# Mutating a minibinder against a glycine betaine transport protein

The target is an Actinomycetaceae protein containing the substrate-binding domain of an ABC-type glycine betaine transport system.

Target sequence: MSLKRVFGAALAVGLTASLAACGGSSSFEEGEASKPAEDAIVIGSSNYYSNEIIAEIYAQALEAEGFTVKRDFKIGAREVLNKEMEDGSIDVRPEYTGPLLQFWNPDNQVTGKDAIYEELKKTTPQGFQVLDQAEATDQDSYVVSRKFSEENGITSLADLKNYDGKLVVAGSSEFENRPNGPKGLKKHYGVDVDFTPIEDKGGPLTVKALLDGDVQLANIFSASPDIKMNDLVVLDDPQGMFLSSHVVPLTVADLDPKAVEVLNKVQAKLSADGLLDLNVRSAQDQVSADVIARDWIAQNL

Starting 68-residue minibinder: QDITPVGKVWQAVQANPGADPSDFEAPFRNLSTSDLERLLLRLEAAQHHGDDYADKIELARKILKERS

Co-folded model of the target and the binder:
Amino acid sequence: MSLKRVFGAALAVGLTASLAACGGSSSFEEGEASKPAEDAIVIGSSNYYSNEIIAEIYAQALEAEGFTVKRDFKIGAREVLNKEMEDGSIDVRPEYTGPLLQFWNPDNQVTGKDAIYEELKKTTPQGFQVLDQAEATDQDSYVVSRKFSEENGITSLADLKNYDGKLVVAGSSEFENRPNGPKGLKKHYGVDVDFTPIEDKGGPLTVKALLDGDVQLANIFSASPDIKMNDLVVLDDPQGMFLSSHVVPLTVADLDPKAVEVLNKVQAKLSADGLLDLNVRSAQDQVSADVIARDWIAQNL
Amino acid sequence: QDITPVGKVWQAVQANPGADPSDFEAPFRNLSTSDLERLLLRLEAAQHHGDDYADKIELARKILKERS
Repeated sequence: MSLKRVFGAALAVGLTASLAACGGSSSFEEGEASKPAEDAIVIGSSNYYSNEIIAEIYAQALEAEGFTVKRDFKIGAREVLNKEMEDGSIDVRPEYTGPLLQFWNPDNQVTGKDAIYEELKKTTPQGFQVLDQAEATDQDSYVVSRKFSEENGITSLADLKNYDGKLVVAGSSEFENRPNGPKGLKKHYGVDVDFTPIEDKGGPLTVKALLDGDVQLANIFSASPDIKMNDLVVLDDPQGMFLSSHVVPLTVADLDPKAVEVLNKVQAKLSADGLLDLNVRSAQDQVSADVIARDWIAQNL
Repeated sequence: QDITPVGKVWQAVQANPGADPSDFEAPFRNLSTSDLERLLLRLEAAQHHGDDYADKIELARKILKERS
């Protein structure tokens, strides 16, 4: 609950006509110790469709526990959404651990799921907090076909050094030059690869190259619905070569403790496979976020 | 249904990017100054990333200037 709302606009201009006429808008605010006006928890999302689905899950989970919620979704990129939250307009938003840490500290050197989460908690600005990280991720990954994985016993990037054949990676030309691209495979896992540039951001042509065997690995985001739709396998990254990116709620620090508990219940149930299922329903079946969230809550909470 | 006032206007703008700015005169004017400033920030950021909201940006700036 924001205590600043009552006095931010009304009392500062108390001698204007608006003070006497509005009367604190919905009620007299002089008896604030009495039953206060209901404060809504404002939930924001970025313009990323998967972020909106998670935000709607937060909204409905809170509403199911008796909280009043207002939605402000598809606001834009992180920098715009963050500005609005800093200005007090947004109380809760779904975020991703590694990218959020990197947003606040571009020089971050910390790697790995739990180390990034602990560093993120230390880096979070005063007045805000991150809640529990989910097992669900949305991050860069290396992906193989299930056939390739099963035939060669490859489920981790660490397994790749034992493969005797040629390894070819599909990804954008920009990915080829990243520290976590082919150079990263050599540095962290001792693996030499060839590279085939495909500029569809892990889309249909990249997936086809994997399924046809033209490449063995591809750079595809771990939450891409194509993983589930095409029975692909995300390889484990035990050395944390990719920036770890788990779903977390970012909230105002003074959020009602009961709301915090509700959001953490959601986080505890949000698995990697579950997030993929949500994204498939949106991308393939064109189901709206509110229906997806309703069904997920019924099944998991 | 339980959407913020700025959120409703923003959804309408995104749904109809080519709509005549006159369709947004009343919706923009009905926003508080702080919400209209938030809307302008979103429009400007989207335009910087390649969307075309120049006419809605001009409308929002006009209304904000009238209020200043």

The site spans a target strand, loop and helix. Binder D2 and T4 form backbone hydrogen bonds with target R71, and binder W10 hydrogen-bonds to the backbone at target K74 and I75. From the binder's third helix, R38 and R42 form salt bridges with target D72 and E84, while binder L41 rests against target V80 and K83.

All structures and binding outcomes here are computed predictions, not measurements. Each candidate is made from the reference, the best design so far, and its mutations carry forward only if it improves on it.

## Candidate 1: Q14->K, R38->E, R42->V

Is this candidate worth pursuing for binding?

Prediction: No, it binds far worse, and no reliable pose emerges. Binder Q14 only grazes target K74, but both arginines pair with target D72 and E84. Glutamate would repel those acids and valine cannot pair with them, which probably explains the loss, although no mutation is isolated.

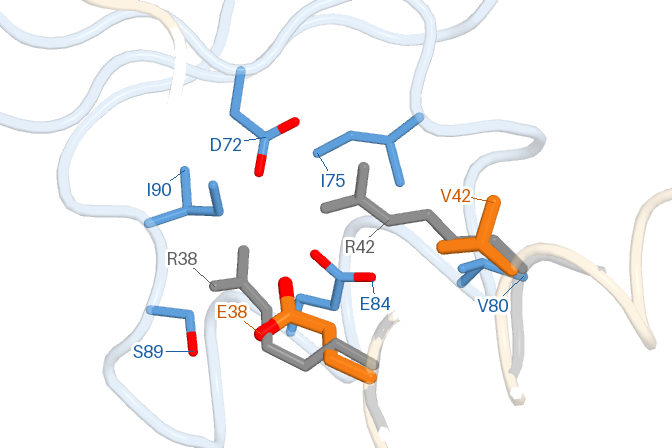
R38->E and R42->V near target D72 and E84, with old side chains gray, new ones orange and target residues blue. These views use one predicted model apiece and draw its polar contacts as dashes; the text goes by what most predictions agree on, which may be fewer bonds.

## Candidate 2: W10->Y, R42->N, A45->T

Does this candidate bind more tightly than the reference?

Prediction: No, binding is far weaker. The binder relocates, setting Y10 against target D200 and K201, and its T45 against target Y48 and F221. Binder N42 has no lasting partner. Losing both the tryptophan's hydrogen bonding and the arginine's charge plausibly undermines the original pose.

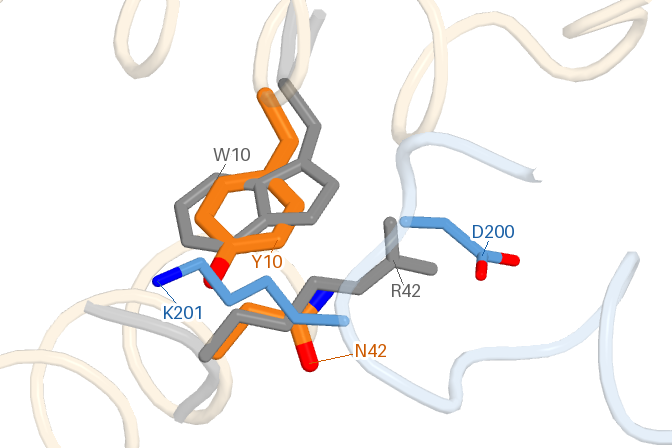
W10->Y and R42->N with target D200 and K201.

## Candidate 3: N16->Q, S22->A, N30->K

Which word fits this candidate's binding: stronger or weaker?

Prediction: Stronger, and it becomes the reference. These positions, in a binder loop and the second helix, make no persistent target contact before or after. The pose shifts and binder W10 gains packing against target I75, but the contacts do not reveal which mutation helps, or how.

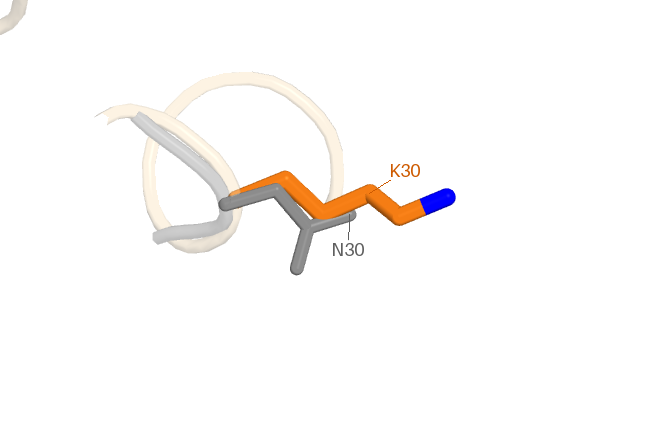
N30->K, with no target residue near enough to draw.

## Candidate 4: W10->F, L41->Y

Would this candidate lose grip on the target?

Prediction: Yes, its grip would loosen greatly. In a different pose, binder F10 meets target D200 and K201, while position 41 trades target K83 for Y49, S282 and A283. Phenylalanine lacks the ring NH that lets tryptophan bond to a backbone, and tyrosine may fit leucine's place poorly. Either could be responsible.

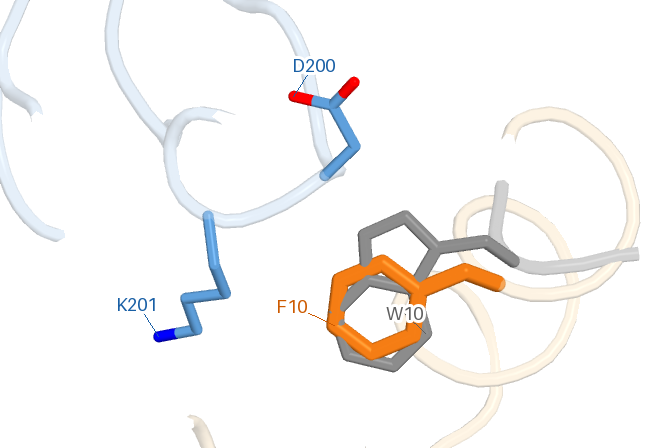
W10->F with target D200 and K201.

## Candidate 5: Q1->Y, R42->I

Would this candidate bind better or worse than the reference?

Prediction: Far worse. Binder position 1, previously free, meets target V207 and K208 in another pose, while binder I42 has no stable contact. Isoleucine offers hydrocarbon but no charge, suggesting that the salt bridges are missed.

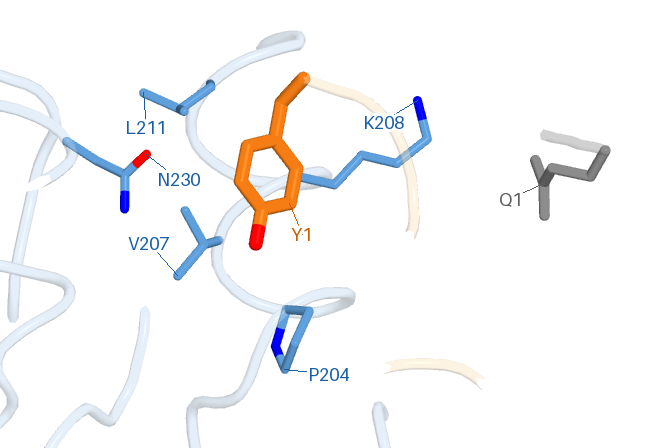
Q1->Y with target P204, V207 and K208.

## Candidate 6: D2->Y, R38->Y

What do these mutations do to the interaction?

Prediction: They loosen it sharply. Binder position 2 leaves target R71 for K208, and position 38 exchanges its salt bridges for contacts with target D226 and A283. Neutral tyrosine can hydrogen-bond, but is probably a poor substitute for arginine beside clustered acids.

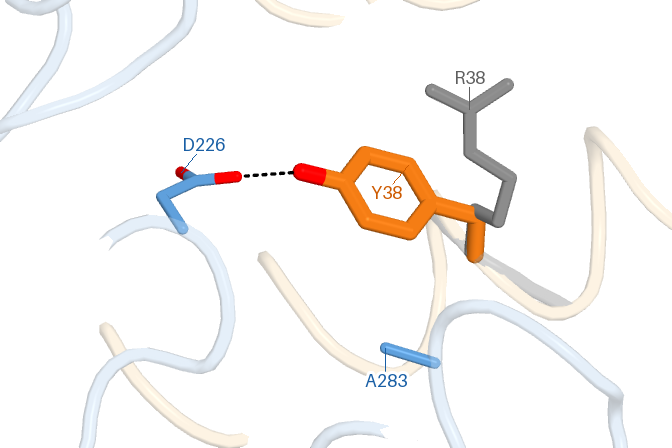
R38->Y with target D226 and A283.

## Candidate 7: D2->N, G7->A, H49->S

Is this candidate worth pursuing?

Prediction: Not for binding, which is about unchanged, so the reference stays. Binder N2 replaces a like-charge encounter with a hydrogen bond to target E63, keeping its backbone pairing, and binder A7 nestles against target D72. However, position 49 loses its faint touch on target A77, and binder W10 stops packing against target I75 as the pose shifts. Small gains and losses may cancel.

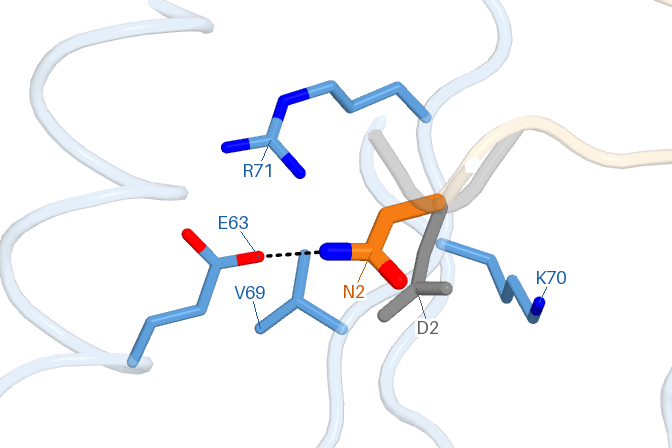
D2->N with target E63, K70 and R71.

## Candidate 8: T4->H, W10->Q

Does this candidate hold the target more tightly than the reference does?

Prediction: No, binding is much weaker, with no dependable pose. In the reference, binder T4 hydrogen-bonds to target D72, and binder W10 lies against target I75. Histidine may not fit threonine's place, and glutamine can donate hydrogen bonds but lacks tryptophan's broad, rigid ring.

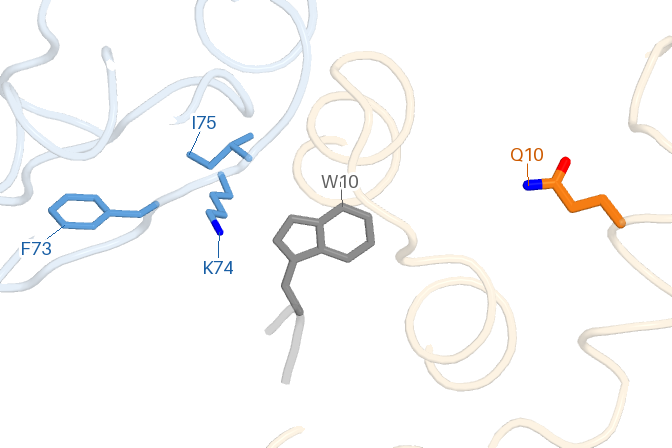
W10->Q with target F73, K74 and I75.

## Candidate 9: Q1->V, L41->M, R42->V

Is binding stronger or weaker here?

Prediction: Much weaker. The binder moves, with V1 brushing target L211 and its M41 lying against target Y49, S282 and A283. Binder V42 finds no regular partner. Leucine to methionine is usually mild, so the missing arginine is the likelier cause.

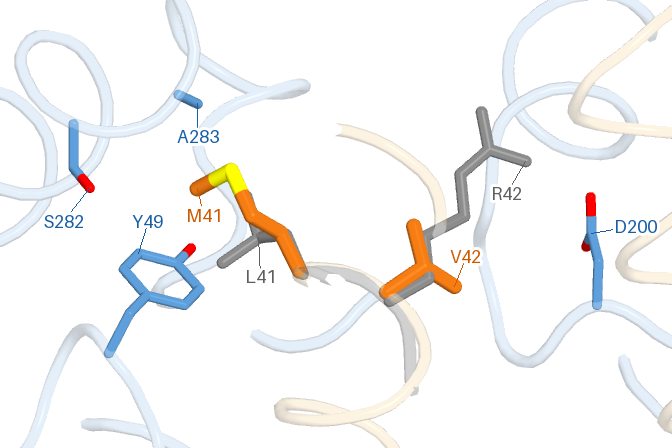
L41->M and R42->V with target Y49, D200, S282 and A283.

## Candidate 10: L41->Q, R42->N

If made, would this candidate lose its grip?

Prediction: Yes, by a wide margin. Binder Q41 ends up against target Y49, and binder N42 only skims target D200 and P204. The pair removes a hydrophobic contact and the adjacent salt bridges, which likely hold the third helix in place.

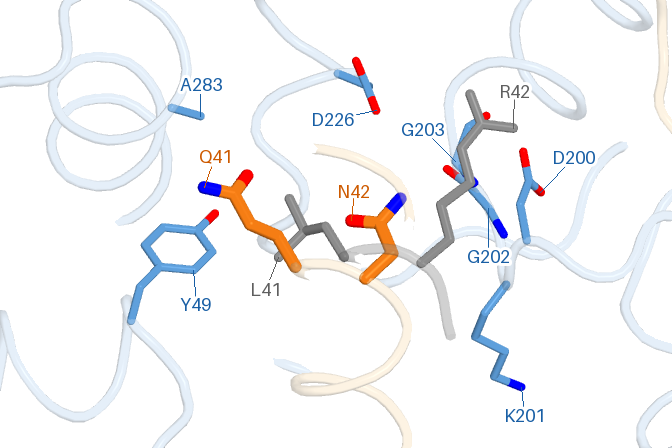
L41->Q and R42->N with target Y49 and D200.

## Candidate 11: W10->Q, Q14->D

Is binding better or worse than in the reference?

Prediction: Far worse. Both positions leave the target loop around K74. Binder Q10 settles against target L205, and binder D14 has no consistent contact. The pose changes with both arginines present, suggesting that they are not sufficient alone.

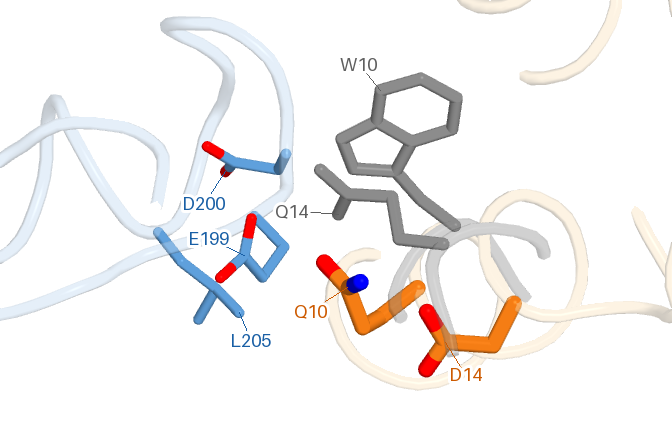
W10->Q and Q14->D with target E199, D200 and L205.

## Candidate 12: S34->K, A45->S

How do these mutations affect the interaction?

Prediction: They tighten it, and this candidate becomes the reference. Binder S34 has no lasting contact, whereas the longer lysine hydrogen-bonds to the backbone of target D87. Position 45 still grazes target V80, and now E79 too. The new bond is a plausible source of the gain, though serine may contribute.

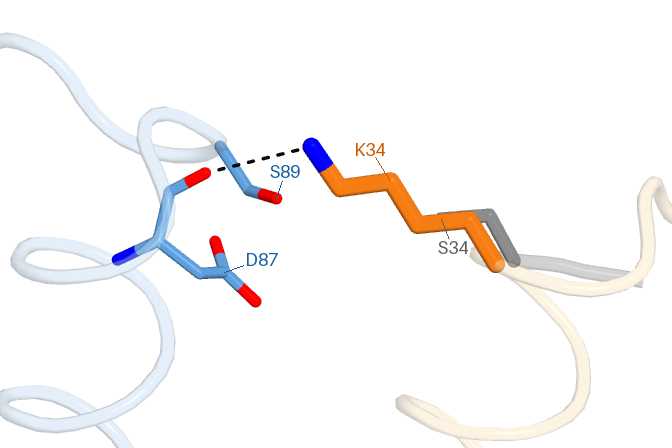
S34->K with target D87 and S89.

## Candidate 13: I3->D, K34->N, S45->H

Does this candidate merit follow-up for binding?

Prediction: No, it binds far worse. Binder N34 loses the bond to target D87. In the new pose, position 3 leaves target K70 and R71 and sits near the like-charged D107, while binder H45 contacts target D140 and F221. Asparagine's shorter reach, histidine's bulk or the added charge could each matter.

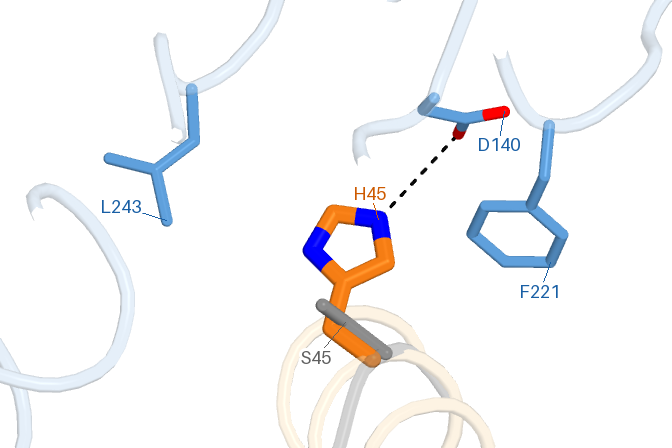
S45->H with target D140, F221 and L243.

## Candidate 14: W10->R, R38->K, L41->M

Is binding tighter than in the reference?

Prediction: No, it is far weaker, and no trustworthy pose appears. Lysine keeps the charge but lacks the forked group with which binder R38 can engage target D72, E84 and S89. With the tryptophan and leucine also replaced, its share of the loss is unknown.

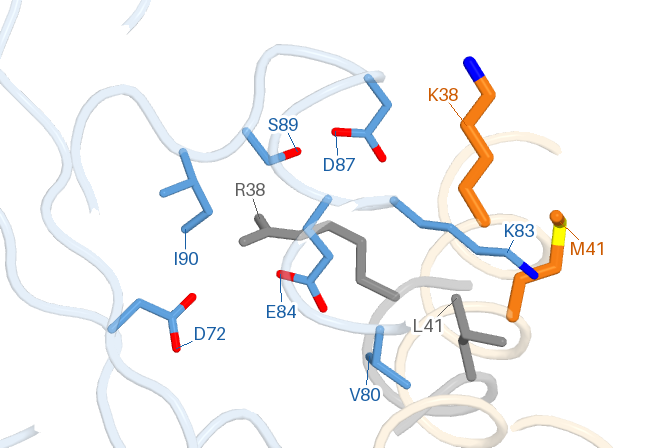
R38->K and L41->M with target D72, V80, K83 and E84.

## Candidate 15: G7->P, R38->N

Stronger or weaker: which describes this candidate's binding?

Prediction: Far weaker. The binder sits elsewhere, with position 7 no longer brushing target D72 and its N38 just reaching target P179. Asparagine cannot form salt bridges, and proline may distort the first helix.

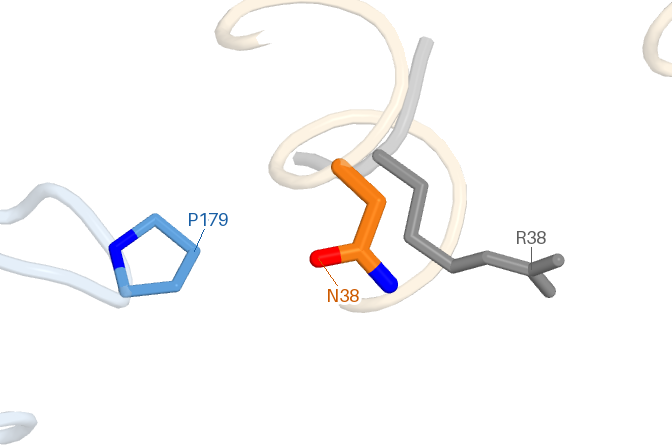
R38->N with target P179.

## What this target wants from a binder

The best design is candidate 12, which carries N16->Q, S22->A, N30->K, S34->K and A45->S and is predicted to bind far better than the start.

Final sequence: QDITPVGKVWQAVQAQPGADPADFEAPFRKLSTKDLERLLLRLESAQHHGDDYADKIELARKILKERS

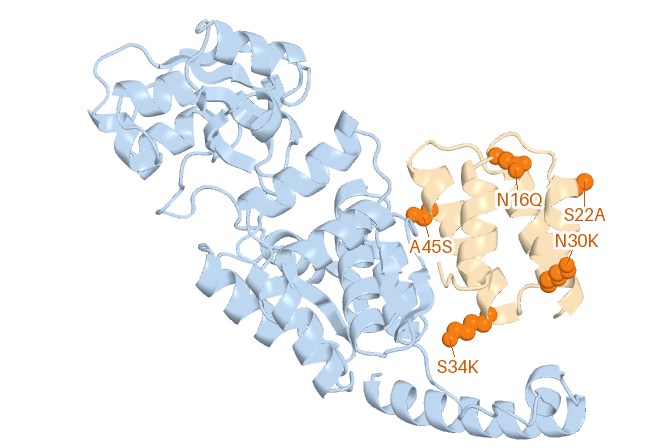
The final complex, with the target pale blue, the binder pale orange and side chains that differ from the start as orange spheres.

The predictions favor arginines at binder positions 38 and 42, facing target D72 and E84, and tryptophan at 10, bonding to the backbone at target K74 and I75. The confidently modelled final interface also keeps binder D2 and T4 paired with target R71, and hydrophobic binder L41 against target V80 and K83. At the edges, long hydrogen-bond donors appear useful: binder Q14 reaches the backbone of target K74, and binder K34 that of target D87.

The predictions disfavor removing the positive charge at 38 or 42, or replacing the tryptophan, even with another aromatic residue. Every candidate altering binder W10, R38, L41 or R42 fares far worse, though always with other mutations present. The predicted gains come from keeping that core and changing positions around or away from it.